Scientist: What surface does the binder cover on this target, a bacterial DUF427 domain-containing protein?

The target sequence is: MSMRPPAQPPGPGQESVWDYPRPPRLEPFDGTITVELGGTVIASTDRGWRVLETSHPPTYYLPREAFAPGALRDAPGSSWCEWKGQARYYDLVTEARTAPQAAWTYPAPTRGFESIAGAIAVMAGQVDRCTVNGETVEPQPGGFYGGWITSWIVGPFKGVPGSMGW

The starting design, an 80-residue minibinder, is: VKIEFLGDAFDLDNPRDIERFRAAAERRLDEMDANPFTEEDEEQLEFLSFMFEEHLPELGAAFRQKYRSVFRRLFGFDFP

Predicted structure:
Amino acid sequence: MSMRPPAQPPGPGQESVWDYPRPPRLEPFDGTITVELGGTVIASTDRGWRVLETSHPPTYYLPREAFAPGALRDAPGSSWCEWKGQARYYDLVTEARTAPQAAWTYPAPTRGFESIAGAIAVMAGQVDRCTVNGETVEPQPGGFYGGWITSWIVGPFKGVPGSMGW
Amino acid sequence: VKIEFLGDAFDLDNPRDIERFRAAAERRLDEMDANPFTEEDEEQLEFLSFMFEEHLPELGAAFRQKYRSVFRRLFGFDFP
């Protein structure tokens, strides 16, 4: 028995997160991605990736080279994903601000995710602003998951109270 | 240690999250037991085996006993 609300139907040009697969799928993303912290753009790229999984807004991965020199500082902690393996964490650092453990990477991802080995994902709620194609994203609710919500992505999104198991 | 399993996040330093993980693992293993075994099941069972061995050995021992037939499918104990 599922406790989930009904999925929102997508309109023209929209994607429903409920049409995303589980197990998750990795795909290249050619749009422009930026990350801002401390009043400055600390990462920018037009050659990234996104990971798509049922009920989750996409998680965006940027090449490490997209980050400004000195913006990534090794941080303690690790986590394990059943598909991407062990995560390692970074603080994001600028002159004005440090965002502790705001970014992560999978140095040795498992089968199907090799292309994002060493690429960096960012928790949008921990920095000043993340954009996709110039649109400011909203962080996935709940604070645990790293998906980025944009206007073309429709939910409901995992992370709200009662969404375990979605 | 934090993990992601079946699209959910769990903190294995938190007893409530250990119980939630146990329940999720049990449901998934019940599904594996009731259905033909797939490559997807193999990967998930390898992940579970690793997590049990490394972080939850008592739970792992209990689940290996309860789901012997499922773990046997992974390790190839169906032969001669």

Colleague: It covers an exposed strand, target Ser79 to Cys81, and nearby loops bearing Glu82, Trp83, Arg111 and Lys158. The binder's first strand pairs with that target strand, and its second helix lies alongside. All the structures and binding effects here come from computation, not measurement.

Scientist: Each round edits the parent, meaning the best binder so far. Does G7N favour binding or disfavour it?

Colleague: Disfavours it heavily, by prediction. Binder Gly7, in the loop after the first strand, hydrogen-bonds through its backbone to target His56 and Lys158. With asparagine, the complex has no reliable placement, so the contacts can't tell us why. The parent stays.

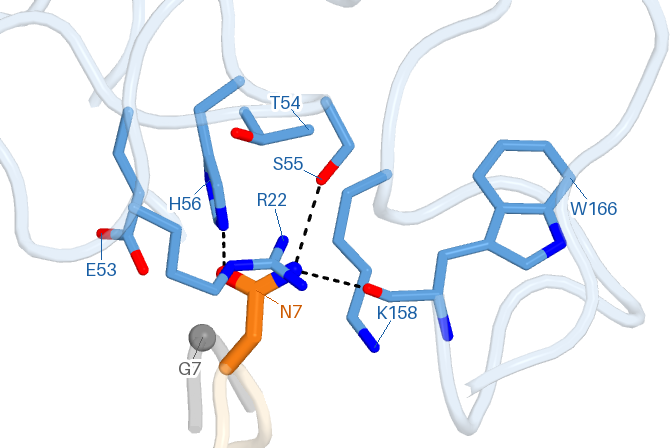
G7N near target Arg22, Ser55, His56, Lys158 and Trp166, with the old side chain gray, the new one orange and target residues blue. In every panel, a dashed line is a polar contact in that particular model; the description keeps to bonds found in a majority of the models.

Scientist: What is the expected affinity change for I18V?

Colleague: None to speak of. Neither isoleucine nor the smaller valine at this spot in the binder's first helix makes lasting contact with the target. Binder Glu43 stops packing against target Arg111, at no apparent cost. The edit isn't kept.

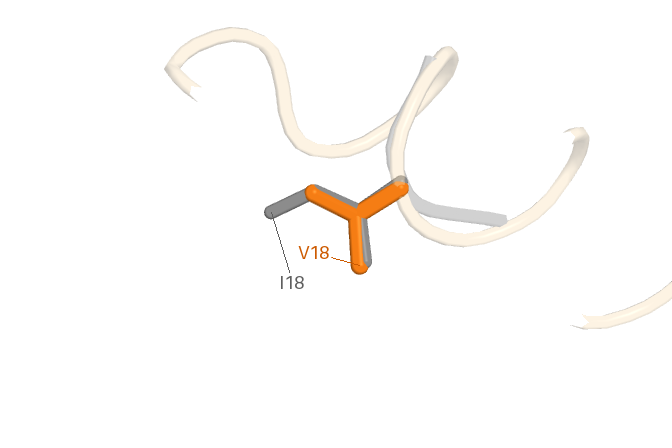
I18V, with no target residue near enough to draw.

Scientist: Is I3T/F47A better, worse or the same as the parent?

Colleague: Far worse, the prediction says, with no dependable binding arrangement. Binder Ile3, on the first strand, rests on target Trp80, and Phe47, on the second helix, covers target Cys81 and Glu82. Both edits remove hydrophobic surface, a plausible cause, though their shares can't be separated. We drop both.

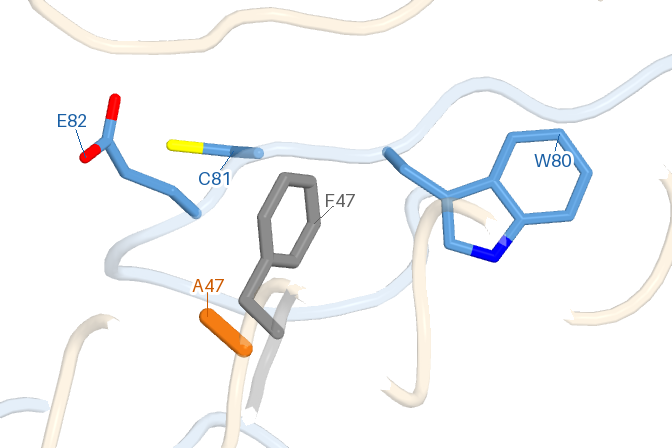
F47A beside target Trp80, Cys81 and Glu82.

Scientist: Would you rate E4M/M51S positive, negative or null for affinity?

Colleague: Negative, as modelled, and the binder's position becomes uncertain. Binder Glu4 pairs its backbone with target Trp80 and Glu82 and leans on Cys81, while Met51, on the second helix, packs against Trp80. Methionine could still pair through its backbone, but serine would cover little of a tryptophan ring. That casts suspicion on M51S without proving anything. Neither is kept.

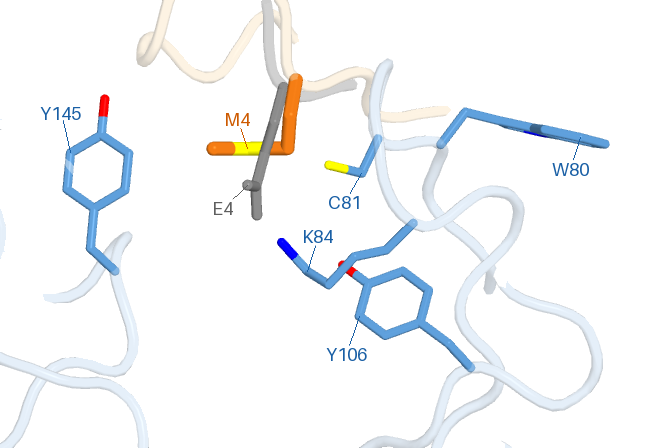
E4M with target Trp80, Cys81, Lys84, Tyr106 and Tyr145.

Scientist: After E40A/E43M, does the binder hold the target more or less avidly?

Colleague: More avidly, by prediction. Both sit on the binder's second helix. Glu40 touched target Pro23, whereas Ala40 touches Pro23 and Trp83. Met43 keeps the packing against Trp83 but gives up Glu43's salt bridge and packing with target Arg111. I infer that this proline and tryptophan patch prefers nonpolar neighbours to carboxylates, though neither edit can take sole credit. This becomes the parent.

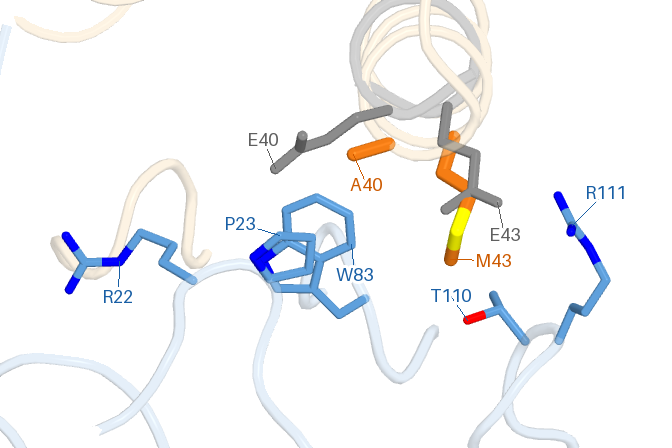
E40A/E43M among target Arg22, Pro23, Trp83, Thr110 and Arg111.

Scientist: Is binding better after I3V/F47M, or not?

Colleague: Not. It's predicted to be much worse, with no trustworthy placement. In this parent, binder Ile3 only grazes target Trp80, while Phe47 spans Trp80, Cys81 and Glu82. Both replacements are hydrophobic, so that property alone seems insufficient. The flat ring may matter, but position 3 changes too. The parent stands.

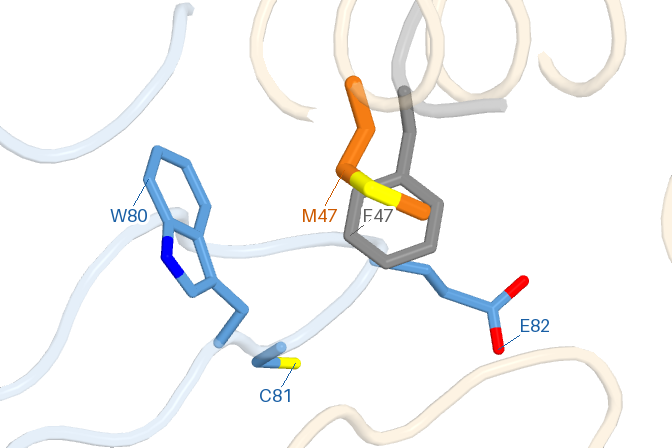
F47M next to target Trp80, Cys81 and Glu82.

Scientist: Does L6I/Q44D help binding or hinder it?

Colleague: Hinders it, in the model. At binder loop position 6, isoleucine preserves leucine's backbone hydrogen bond to target Glu82. On the second helix, Gln44 hydrogen-bonded to Glu82 and packed against target Trp83; Asp44 does neither and puts negative charge near Glu82. That exchange is the likelier cause, and a new contact between binder Arg20 and target Met164 doesn't make up the loss. Both edits are set aside.

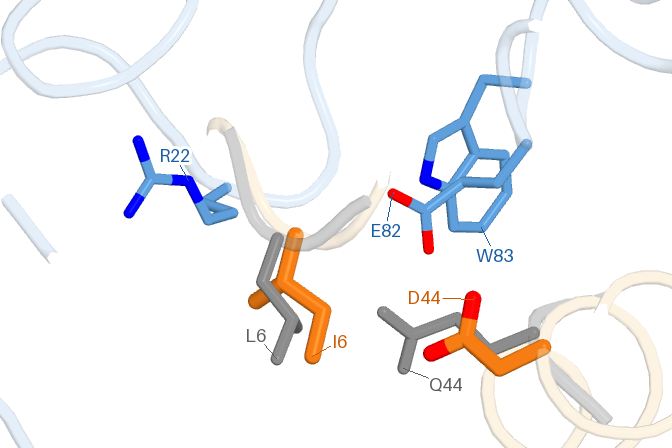
L6I/Q44D with target Arg22, Glu82 and Trp83.

Scientist: What affinity change is expected for F5L/G7S?

Colleague: A large decrease. Binder Phe5, on the first strand, lies against target Glu82, and Gly7 makes its backbone bonds to target His56 and Lys158. The variant has no well-defined bound position, so I can't tell whether losing the ring or adding serine is responsible. Neither goes forward.

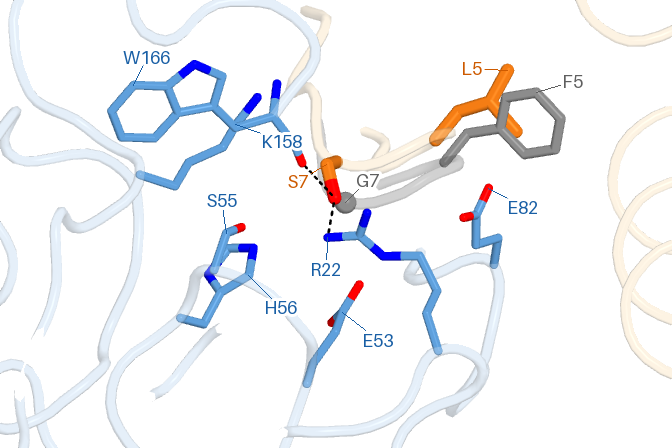
F5L/G7S near target Arg22, His56, Glu82, Lys158 and Trp166.

Scientist: How does A9V/M51E compare with the parent: better, worse or the same?

Colleague: Predicted to be far worse, and the docking is unresolved. Binder Ala9, on the second strand, packs on target Tyr145 and bonds to it through the backbone. Valine adds branching there, while Glu51 puts a charge where methionine covered target Trp80. Either could be costly, and both are discarded.

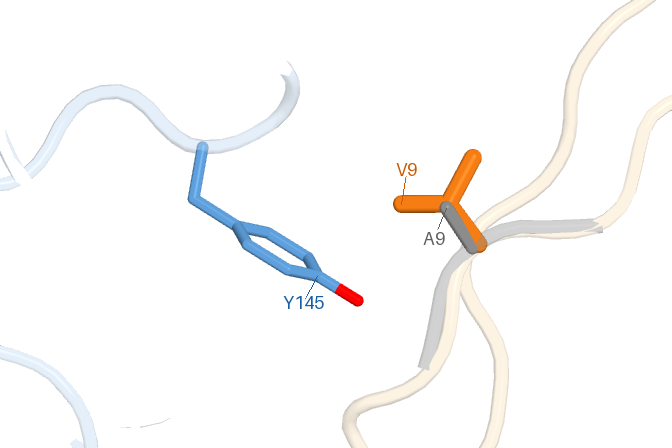
A9V beside target Tyr145.

Scientist: Rate F5H/L6I for affinity: positive, negative or null?

Colleague: Strongly negative, by prediction, with no convincing complex. The parent meets target Glu82 through Phe5's ring and Leu6's backbone. Ile6 kept that backbone bond when paired with Q44D, so the smaller, more polar His5 is the stronger suspect, though it isn't tested alone. We keep the parent.

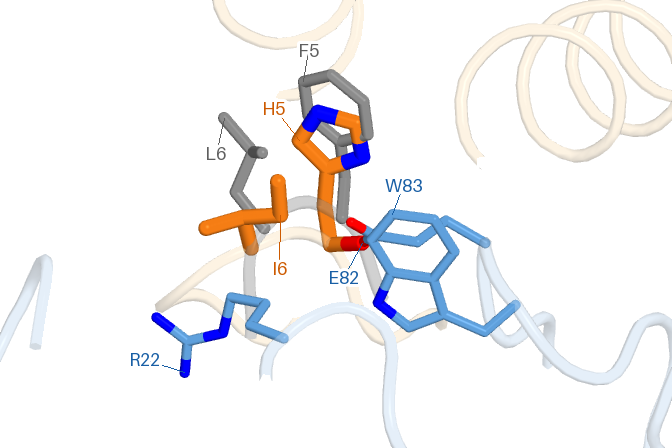
F5H/L6I with target Arg22, Glu82 and Trp83.

Scientist: Does F5Y/A9V make the binder more or less avid?

Colleague: Less avid, as computed. Binder Tyr5 packs on target Glu82 as phenylalanine did. Val9 still touches target Tyr145 but lacks alanine's backbone bond to it, and binder Gly7 loses its bond to target His56. Perhaps the added bulk shifts the intervening loop. Neither edit is retained.

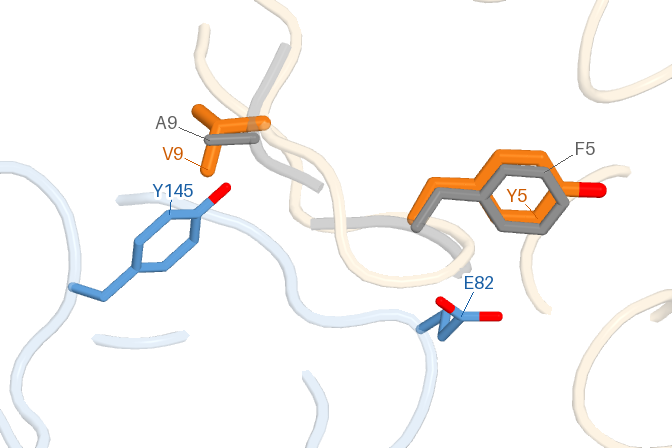
F5Y/A9V against target Glu82 and Tyr145.

Scientist: Does V1L/E31W improve binding, or not?

Colleague: No, the predicted binding is worse. At the binder's tip, leucine only brushes target Trp80, as valine did. On the first helix, Glu31 had a marginal contact with target Met1, and Trp31 finds no lasting partner. Binder Arg20 gains contact with target Met164. These small changes don't explain the decline. The parent is unchanged.

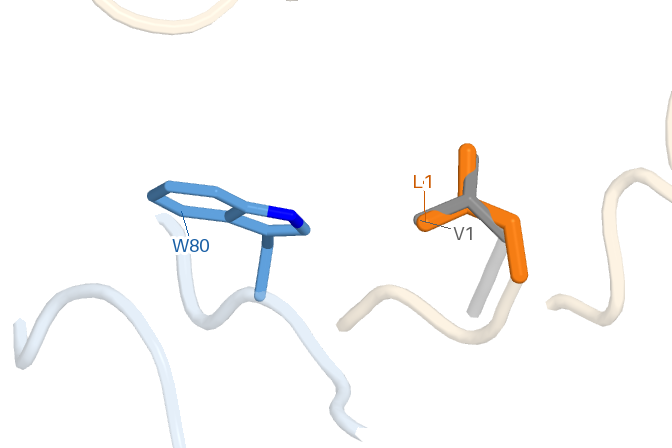
V1L near target Trp80.

Scientist: Does F5Y alone favour binding or disfavour it?

Colleague: Disfavours it, according to the prediction. The binder's ring still lies on target Glu82, but binder Met51 loses contact with target Trp80. The added hydroxyl may disturb how strand and helix sit together. It also means Val9 needn't be the cause of the F5Y/A9V decline. Phe5 stays.

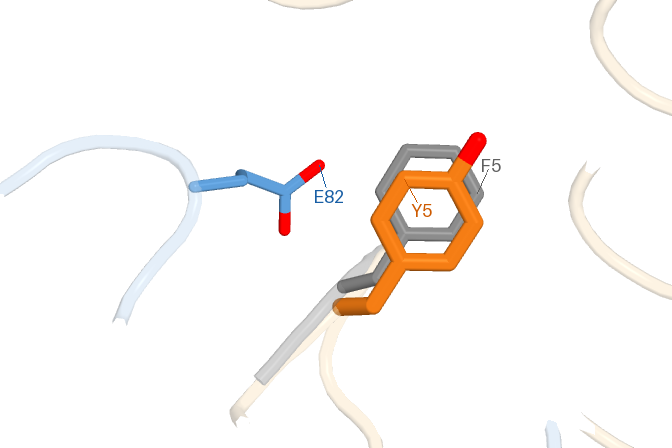
F5Y beside target Glu82.

Scientist: What is the expected affinity change for G7N on the current parent?

Colleague: An increase. Gly7 offered only backbone bonds to target His56 and Lys158. Binder Asn7 hydrogen-bonds to target Arg22, Ser55, His56 and the backbone of Trp166, keeps the backbone bond to Lys158, and packs against Arg22, Lys158 and Trp166. An amide can both donate and accept hydrogen bonds, which probably suits this polar pocket.

Elsewhere, binder Glu42 and Glu46 gain salt bridges to target Arg111, and Met43 reaches target Pro23. Binder Glu4 leaves target Cys81, and Asp8 leaves target Met164 and Gly165.

Scientist: Why does the same edit go the other way in the first round?

Colleague: The two parents differ only by E40A/E43M. That pair may seat the binder so that asparagine can use the pocket, but this is an inference. G7N joins the parent.

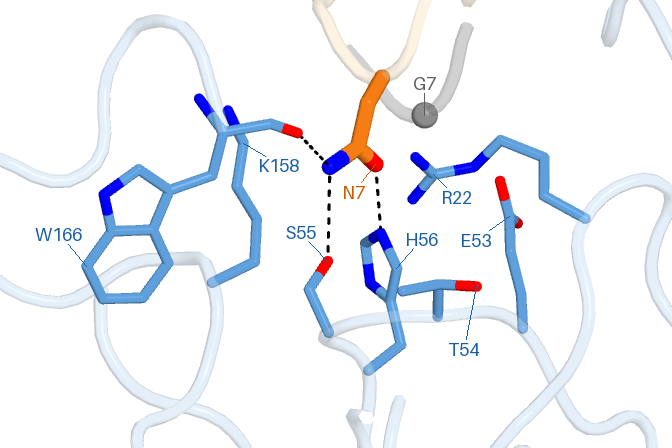
G7N among target Arg22, Ser55, His56, Lys158 and Trp166.

Scientist: Is L6E/A25V better, worse or the same as the parent?

Colleague: About the same, by prediction. Binder Glu6 keeps the backbone bond to target Glu82, and bringing like charges together shows no net cost, perhaps because a loop side chain can turn toward water. Position 25, on the binder's first helix, has no stable target contact with either residue. The pair isn't adopted.

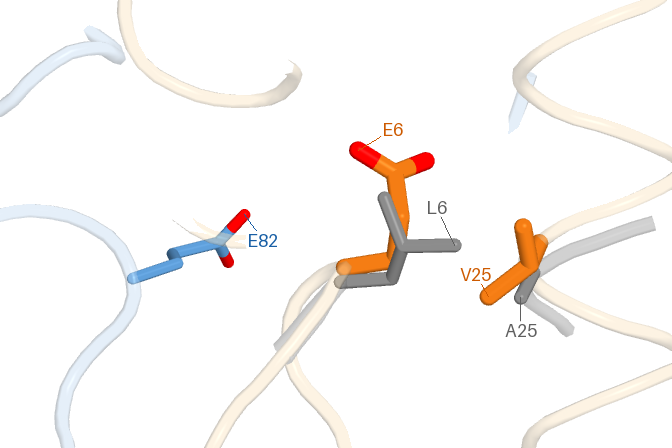
L6E/A25V with target Glu82.

Scientist: Is F50I/R64F positive, negative or null for affinity?

Colleague: Positive, as modelled. On the binder's second helix, Ile50 packs on target Trp80 as Phe50 did, so an aromatic ring seems unnecessary there. Position 64, on the third helix, makes no sustained target contact before or after. Binder Asp8 regains its bond to the backbone of target Gly165, while Lys2 stops packing on target Ser79. The contacts don't settle which edit helps. Both enter the parent.

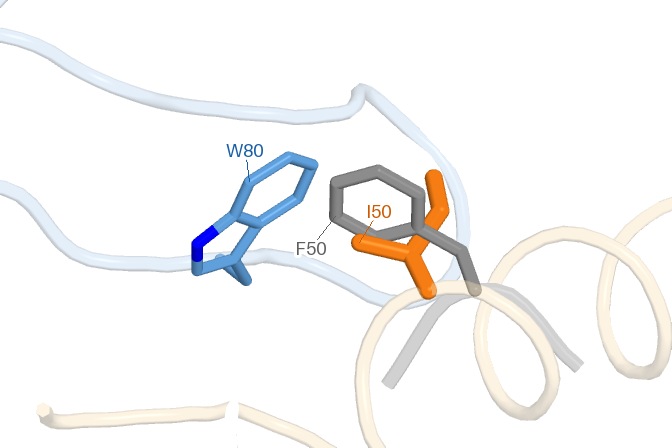
F50I against target Trp80.

Scientist: After F5H/L6K, does the binder bind more or less avidly?

Colleague: Much less avidly, the model suggests, and its placement is no longer credible. Binder Phe5 and Leu6 both met target Glu82. Lysine might seem a natural partner for that acid, but the parent's bond there comes from the backbone. Histidine at position 5 again accompanies a steep drop, though again with a second edit. Both are left out.

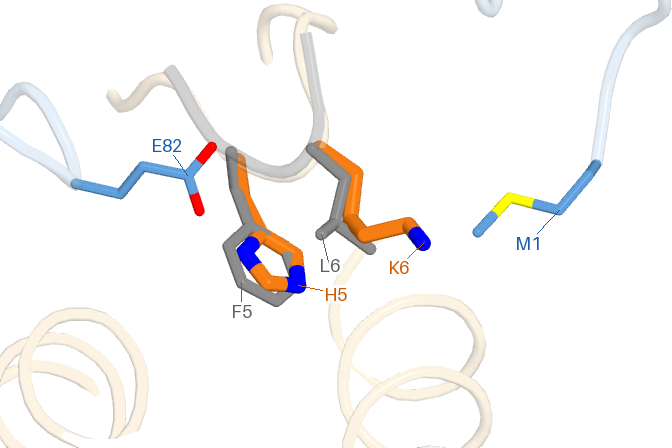
F5H/L6K with target Met1 and Glu82.

Scientist: Which design is best overall?

Colleague: The one carrying G7N/E40A/E43M/F50I/R64F. It is predicted to bind far better than the start, with a confidently modelled interface.

Its sequence is: VKIEFLNDAFDLDNPRDIERFRAAAERRLDEMDANPFTEADEMQLEFLSIMFEEHLPELGAAFFQKYRSVFRRLFGFDFP

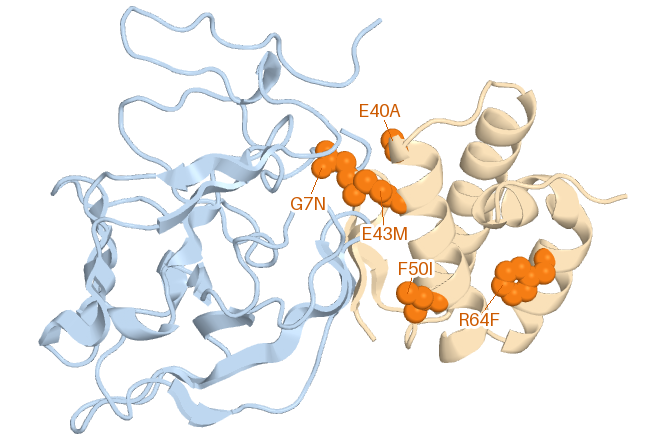
The whole final complex, with the target pale blue, the binder pale orange and side chains that differ from the start as orange spheres.

Scientist: So what does this target want from a binder?

Colleague: The predictions favour a strand whose backbone, at binder positions 2, 4 and 6, bonds to target Trp80 and Glu82. Around that stretch they favour hydrophobic cover from binder Ile3, Phe5, Phe47, Ile50 and Met51. Target Pro23 and Trp83 suit nonpolar residues, binder Ala40 and Met43, while neutral Gln44 supplies a hydrogen bond to target Glu82.

With Ala40 and Met43 present, the predictions favour binder Asn7 in the pocket of target Arg22, Ser55, His56, Lys158 and Trp166. Binder acids find their partners nearby: Asp8 with target Lys158, and Glu42 and Glu46 with target Arg111.

They argue against replacing binder Phe5, even with tyrosine. On the weaker evidence of paired edits, they also discourage trimming Ile3 and Phe47, putting a polar residue at position 51, or placing an acid at position 44 beside target Glu82.